The target is a bacterial peptidase: MIRNFRSRTLRRLMERGEARRIHPQHRARVRDILVRLNASATPDDMNLPGFRLHPLKGEQAGYWAVTVSANWRVIFRFEEGHAADVDYLDYH

The starting nanobody, numbered sequentially rather than by an antibody scheme: EVQLVESGGRLVRTGGSLRLSCAASGFTDSIAMMGWFRQAPGKEREVVAAIERGDGFTWHADFVKGRFTISRDNAKNTVYLQMNSLKPEDTAVYYCAASKYFLSIRRRDYDYWGQGTQVTVSS

This is the structural model for those sequences.
């Protein structure tokens, strides 16, 4: 289950269903990622075809990333069986 | 509270089609998601499909992908499950459910449940 968000955009989507701050072409993908993340207990539960799950390094050590598009990622960490600090970042 | 009433379950032949309906009434303003779950004898209740209020985002379980389609009519507070290419393995009681939480597909995220409607698929 998702415990909290760093992304205000993703929090509004989860809490209010507000998608307008997400690029239209990404909305279905972002929702699919969040639906599966909310049902997950470990990072490996996100190891799904096309998600390109991988751990992050450096300042983001302890986070995992899945791919929304070439530049856009959803990142998260797990604590005590819950997803936490879920964020939505543009990596260009 | 929210009341959910399913209809449309019946006996159909393998390969057949069926549409289930779920009418919602009561205090529906707090509902973010509606979904269809199913339970075969001796098995746990499992999510089949879910739909968000508002933007119309739909989600379908992998085992029904391409065969079942969830939809809604917001004017009537009604959610549908179009079931095509039915198989004997689809035989189950189908439940309509509603959740206060967006992007929810786990059984425990759903607070309101209908009585269920029996779908039986014969060989």
């Amino acid at each position: 289950m998702i415990r909290n968000f760093r992304s205000r955009t993703l929090r509004r989507l989860m809490e209010r269903g507000e998608a307008r701050r997400i690029h239209p072409q990404h909305r279905a993908r972002v929702r699919d990622i969040l639906v599966r993340l909310n049902a997950s207990a470990t990072p490996d539960d996100m190891n799904l075809p096309g998600f390109r799950l991988h751990p992050l390094k450096g300042e983001q050590a302890g986070y995992w990333a899945v791919t929304v598009s070439a530049n856009w990622r959803v990142i998260f960490r797990f604590e005590e069986g819950h997803a936490a600090d879920v964020d939505y970042l543009d990596y260009h | 509270e929210v009341q959910l009433v399913e209809s449309g379950g019946r006996l159909v032949r393998t390969g057949g089609s069926l549409r289930l309906s779920c009418a919602a009434s009561g205090f529906t303003d707090s509902i973010a998601m509606m979904g269809w779950f199913r339970q075969a004898p001796g098995k746990e209740r499992e999510v089949v499909a879910a739909i968000e209020r508002g933007d119309g985002f739909t989600w379908h379980a992998d085992f029904v992908k391409g065969r079942f389609t969830i939809s809604r009519d917001n004017a009537k507070n009604t959610v549908y499950l179009q079931m095509n290419s039915l198989k004997p393995e689809d035989t189950a009681v189908y439940y309509c459910a509603a959740s206060k939480y967006f992007l929810s597909i786990r059984r425990r995220d759903y607070d309101y449940w209908g009585q269920g409607t029996q779908v039986t698929v014969s060989s």

All structures and binding effects described here are computed, not measured in a laboratory.

## Mutant 1: position 101

The mutation is tyrosine 101 to lysine, and the predicted verdict is stabilizing for binding. Neither side chain at this CDR3 position makes steady contact with the target, so the contacts do not explain the gain. The Lys101 mutant becomes the incumbent, the design on which further mutations are made and judged.

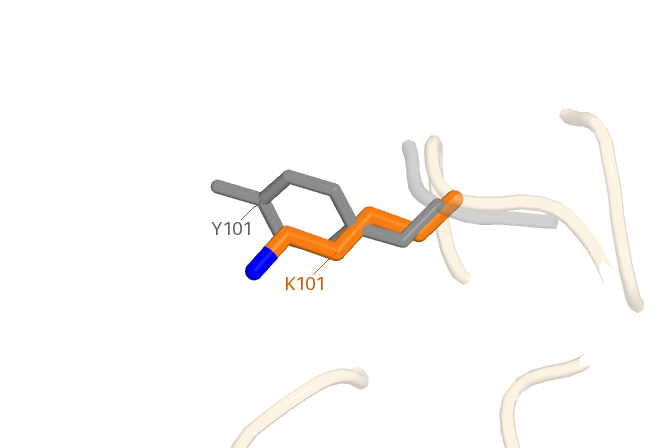
Tyrosine 101 to lysine, with the old side chain gray and the new one orange; target residues, otherwise blue, are too distant to appear. These views use one predicted model apiece and draw its polar contacts as dashes; some don't hold up in repeat predictions, and the text doesn't count them.

## Mutant 2: position 102

Owing to the mutation of phenylalanine 102 to glycine, the modelled complex weakens. The CDR3 ring lies against the target's Glu15, Arg16 and Gly17, where a helix runs into a loop, whereas glycine only grazes target Met14. Losing the side chain probably leaves this patch uncovered, and Phe102 stays.

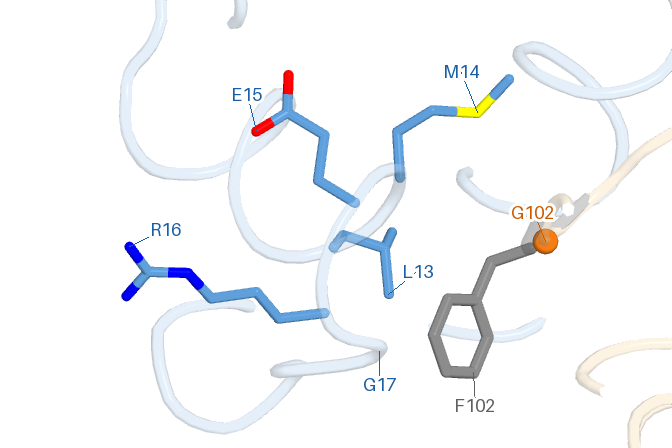
Phenylalanine 102 to glycine, beside target residues Leu13 through Gly17.

## Mutant 3: position 102

Applied to the incumbent, phenylalanine 102 to valine is predicted to be highly detrimental to binding. The mutant cannot be placed reliably on the target. Valine is hydrophobic too, but may be too short to replace the ring along target Glu15 to Gly17.

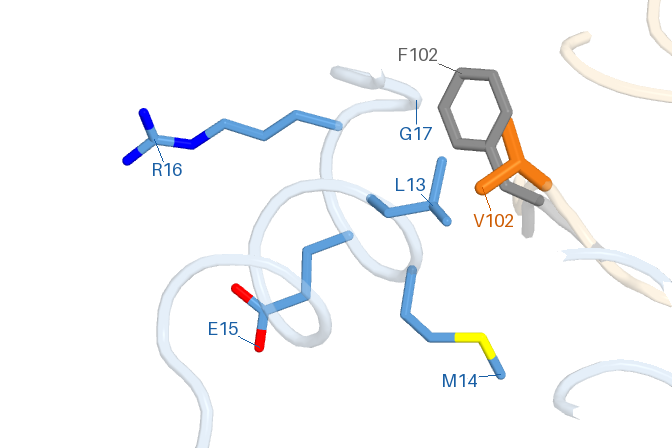
Phenylalanine 102 to valine, beside target residues Leu13 through Gly17.

## Mutant 4: position 57

For phenylalanine 57 to aspartate, the computed verdict is strongly destabilizing. The CDR2 ring rests on the target's helical Arg31 and Val35, while the mutant has no dependable bound arrangement. Aspartate removes nonpolar surface and may also repel the target's nearby Asp32.

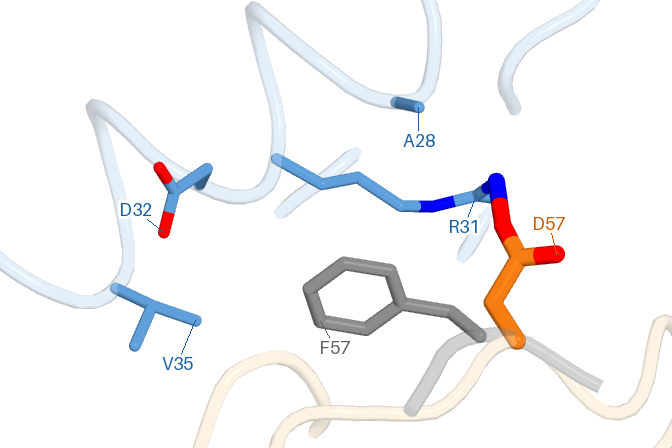
Phenylalanine 57 to aspartate, with target Ala28, Arg31, Asp32 and Val35.

## Mutant 5: position 105

With isoleucine 105 changed to phenylalanine, the predicted complex weakens greatly. In CDR3, Ile105 meets the target's Val35 and Ala39, one helical turn apart. The mutant's placement is uncertain, but a rigid ring plausibly fits this surface less well than a compact aliphatic group.

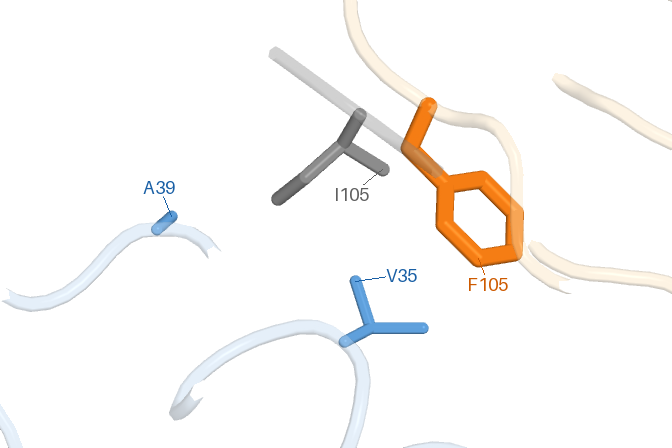
Isoleucine 105 to phenylalanine, with target Val35 and Ala39.

## Mutant 6: position 57

In this binder, phenylalanine 57 to tyrosine is predicted to benefit binding. The ring still lies on target Arg31 and Val35, and now also touches and hydrogen-bonds to Asp32. The hydroxyl probably helps by adding a polar partner without sacrificing packing. Elsewhere, the binder's Lys65 no longer sits near the like-charged target Arg36. Tyr57 joins Lys101 in the incumbent.

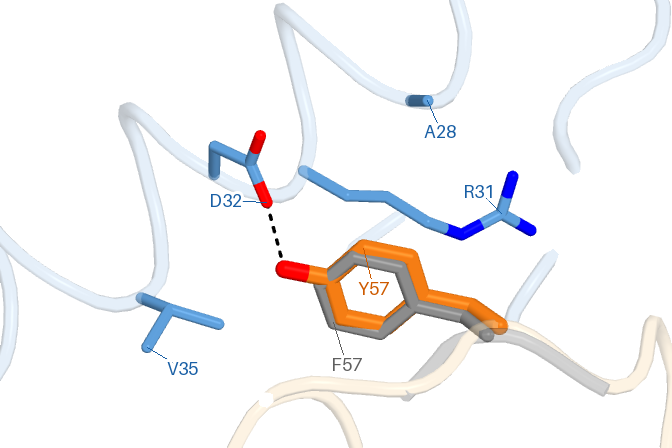
Phenylalanine 57 to tyrosine, with target Ala28, Arg31, Asp32 and Val35.

## Mutant 7: position 52

The mutation is glutamate 52 to tryptophan, and the prediction is severe destabilization of binding. Glu52 in CDR2 forms a salt bridge with target Arg31, and the mutant yields no trustworthy bound structure. Lost charge and added bulk could both contribute.

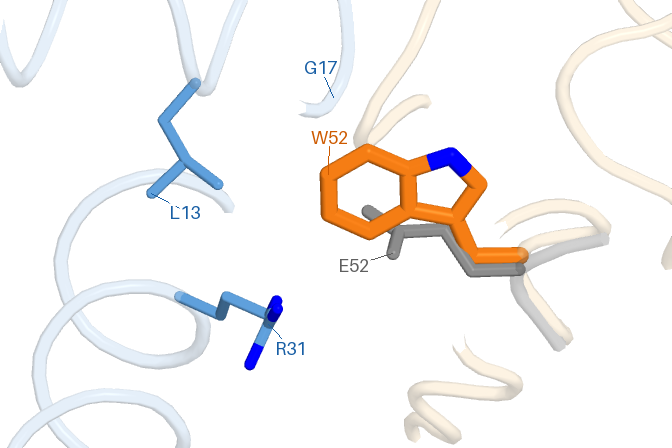
Glutamate 52 to tryptophan, with target Leu13, Gly17 and Arg31.

## Mutant 8: position 59

Owing to the change of tryptophan 59 to leucine, the modelled complex becomes much weaker. Either side chain touches target Val35, but the binder's Tyr57 now loses Val35, and its Leu103 loses target Leu13. The broad CDR2 ring may therefore help hold other interface residues in place, and it stays.

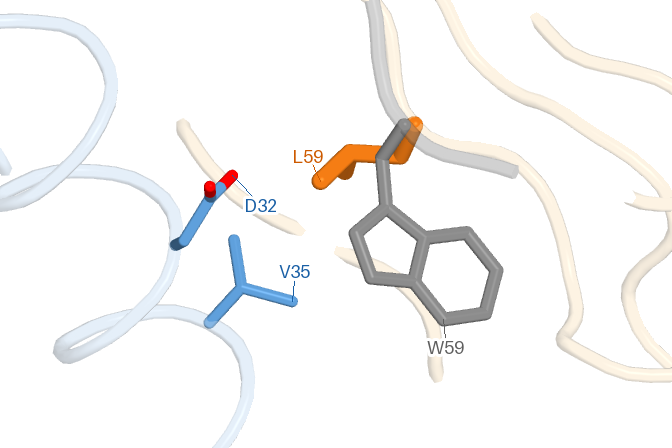
Tryptophan 59 to leucine, with target Asp32 and Val35.

## Mutant 9: position 55

Applied to the incumbent, aspartate 55 to leucine is expected to harm binding badly. This CDR2 position trades a salt bridge with target Arg31 for contact with target Gly17. A little nonpolar packing seems poor compensation for a charge pair, and Asp55 is retained.

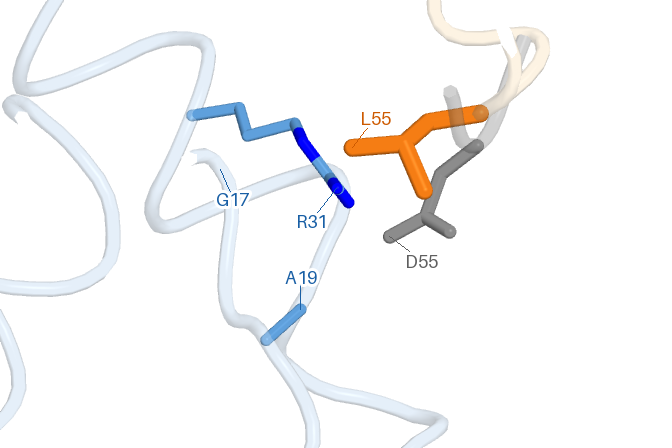
Aspartate 55 to leucine, with target Gly17, Ala19 and Arg31.

## Mutant 10: position 103

For leucine 103 to tyrosine, the computed verdict is stabilizing. The CDR3 leucine sits among the target's helical Leu13, Met14, Arg31, Leu34 and Val35. Tyrosine keeps Leu13, Met14 and Arg31 and adds a hydrogen bond to Arg31. That bond, perhaps with the ring's fit, appears to outweigh both the lost packing and a lost salt bridge between the binder's framework Asp62 and target Arg36. Tyr103 enters the incumbent.

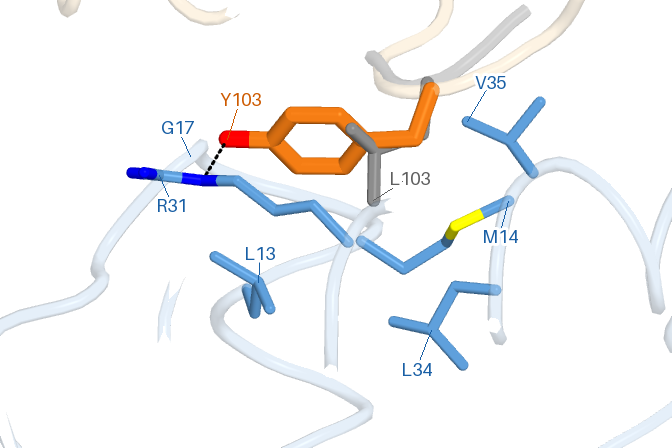
Leucine 103 to tyrosine, with target Leu13, Met14, Arg31, Leu34 and Val35.

## Mutant 11: position 103

On changing tyrosine 103 to lysine, the predicted complex weakens sharply, and no convincing binding geometry emerges. Where tyrosine packs and hydrogen-bonds, lysine would put a positive charge beside the target's nonpolar Leu13 and Met14 and positive Arg31, a likely mismatch with all of them.

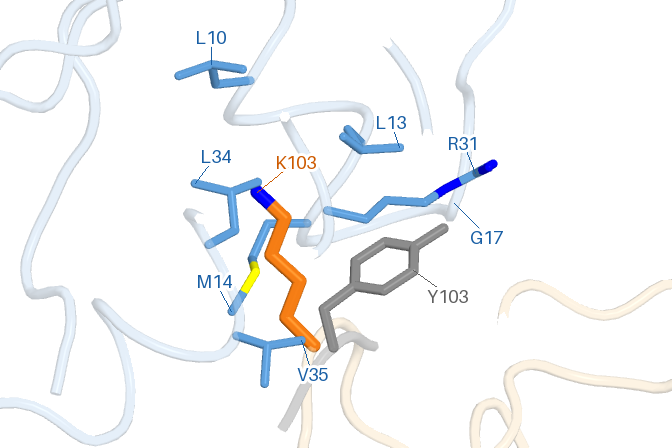
Tyrosine 103 to lysine, overlaid on the earlier design's pose, with target Leu13, Met14, Arg31 and Val35.

## Mutant 12: position 109

In this binder, aspartate 109 to glutamine is predicted to be very detrimental. The CDR3 aspartate only brushes target Asn38, and glutamine only brushes Met1 and Asn38. The binder's Arg106 loses target Met1, yet its Asp55 gains packing on target Arg31, and its Tyr103 gains contact with target Val35 and a backbone hydrogen bond to Asn38. These shifts do not account for so large a loss. Asp109 stays.

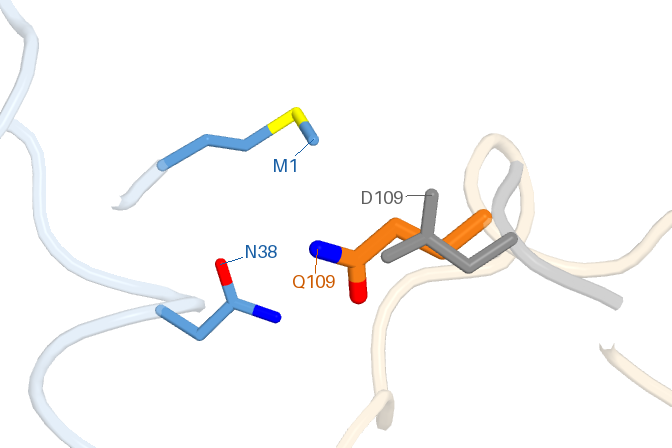
Aspartate 109 to glutamine, with target Met1 and Asn38.

## Mutant 13: position 52

The mutation is glutamate 52 to serine, and the predicted verdict is strongly destabilizing. The salt bridge to target Arg31 disappears and serine finds no lasting partner, although the binder's Asp109 gains a hydrogen bond to target Asn38. Since both a small and a large neutral replacement fare badly, the charge is probably what matters.

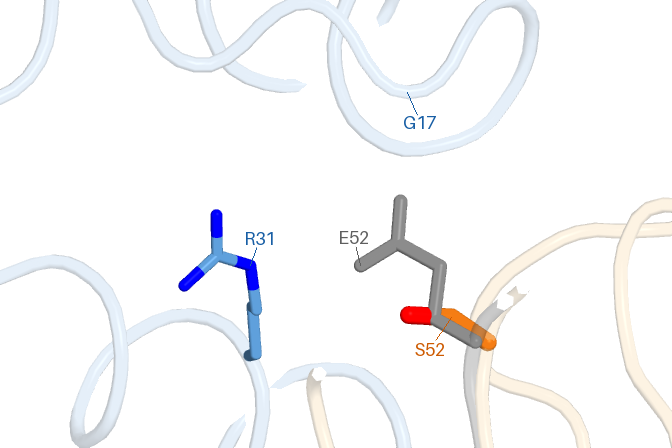
Glutamate 52 to serine, with target Gly17 and Arg31.

## Mutant 14: position 102

Owing to the mutation of phenylalanine 102 to lysine, the modelled complex weakens greatly. The incumbent's ring spans target Met14 to Gly17, whereas lysine reaches only Glu15, and the binder's Glu52 loses its salt bridge to target Arg31. New contacts from binder Lys101 to target Met1, and from binder Tyr103 to target Val35 and Asn38, apparently cannot compensate.

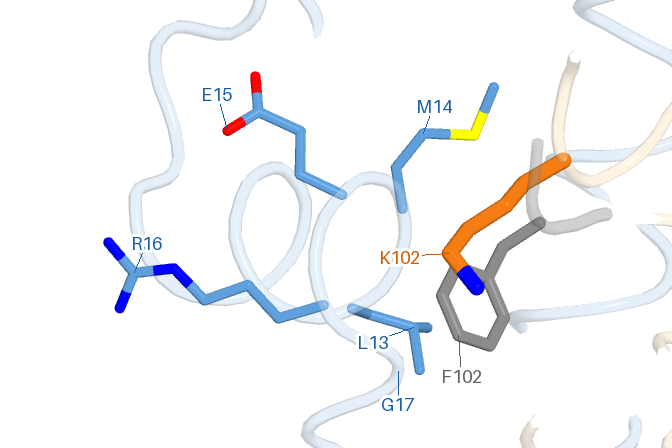
Phenylalanine 102 to lysine, beside target residues Leu13 through Gly17.

## Mutant 15: position 106

Applied to the incumbent, arginine 106 to tyrosine is predicted to be detrimental to binding. Both CDR3 side chains lie against target Met1, Asn38 and Ala39, and tyrosine adds a hydrogen bond to the Asn38 backbone. However, the binder's Ile105 loses Ala39, suggesting that the ring disturbs its neighbor. Arg106 is kept.

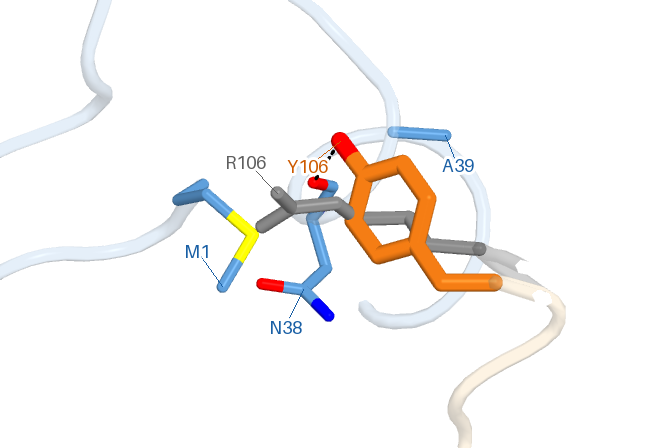
Arginine 106 to tyrosine, with target Met1, Asn38 and Ala39.

## Mutant 16: position 103

For tyrosine 103 to tryptophan, the computed verdict is severely destabilizing, with the binder's position left unresolved. Tryptophan lacks tyrosine's hydroxyl and may be too wide for the space among target Leu13, Met14 and Arg31.

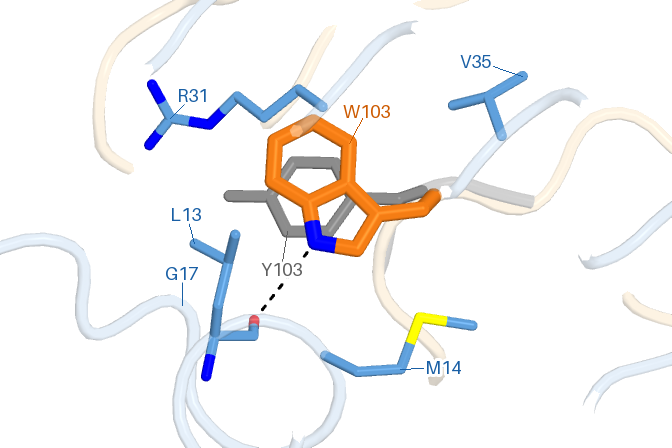
Tyrosine 103 to tryptophan, with target Leu13, Met14, Arg31 and Val35.

## Mutant 17: position 57

With tyrosine 57 changed to glutamate, the predicted complex is far weaker and has no well-defined structure. Tyrosine covers target Arg31, Asp32 and Val35 and hydrogen-bonds to both the side chain and backbone of Asp32. Like aspartate before it, glutamate probably suffers from losing the ring and bringing two acids together.

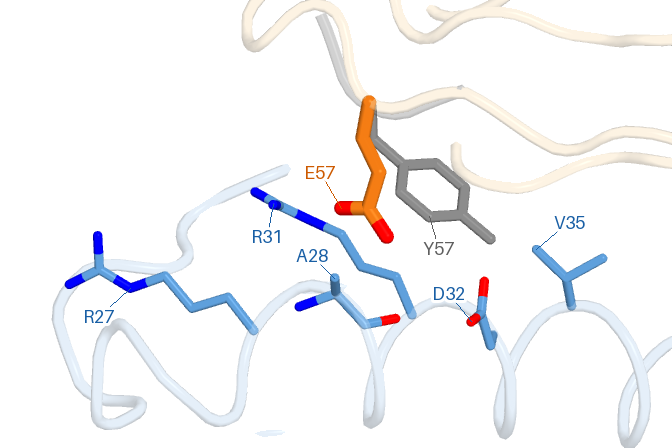
Tyrosine 57 to glutamate, overlaid on the earlier design's pose, with target Arg31, Asp32 and Val35.

## Mutant 18: position 102

In this binder, phenylalanine 102 to isoleucine is expected to be highly detrimental to binding. No reliable model of the bound mutant results. Taken with glycine, valine and lysine, this suggests that target Met14 to Gly17 calls for a broad, flat ring and that hydrophobicity alone is insufficient.

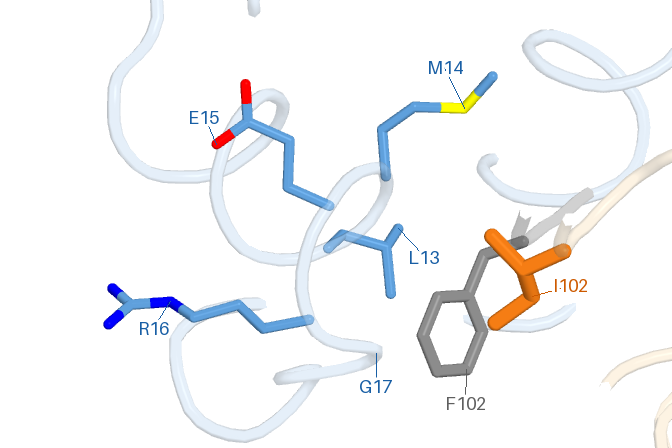
Phenylalanine 102 to isoleucine, beside target residues Leu13 through Gly17.

## What the predictions favor

The best design of the series carries Tyr57, Lys101 and Tyr103. It has a confidently modelled interface and is predicted to bind far better than the starting nanobody.

Its sequence: EVQLVESGGRLVRTGGSLRLSCAASGFTDSIAMMGWFRQAPGKEREVVAAIERGDGYTWHADFVKGRFTISRDNAKNTVYLQMNSLKPEDTAVYYCAASKKFYSIRRRDYDYWGQGTQVTVSS

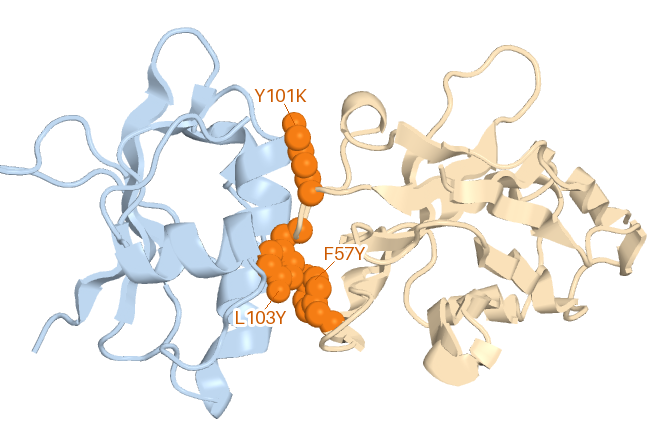
The final complex, with the target pale blue, the binder pale orange and the side chains that differ from the start as orange spheres.

The predictions favor a binder that surrounds the target's Arg31. Acidic side chains at binder positions 52 and 55 pair with its charge, while tyrosines at 57 and 103 pack against it and hydrogen-bond to target Asp32 and Arg31, respectively. Around this center, the preferred binder residues are Phe102 across target Met14 to Gly17, Trp59 on target Val35, Ile105 on target Val35 and Ala39, and Arg106 against target Met1, Asn38 and Ala39. The binder's Lys101 and Asp109 are also favored, for reasons the contacts leave open.

On the binder, the predictions argue against neutralizing 52 or 55, putting an acid at 57 or a lysine at 103, and giving up the rings at 59 or 102. They also disfavor tryptophan at 103, phenylalanine at 105 and tyrosine at 106, so aromatic bulk appears to pay only where its shape suits the target's surface.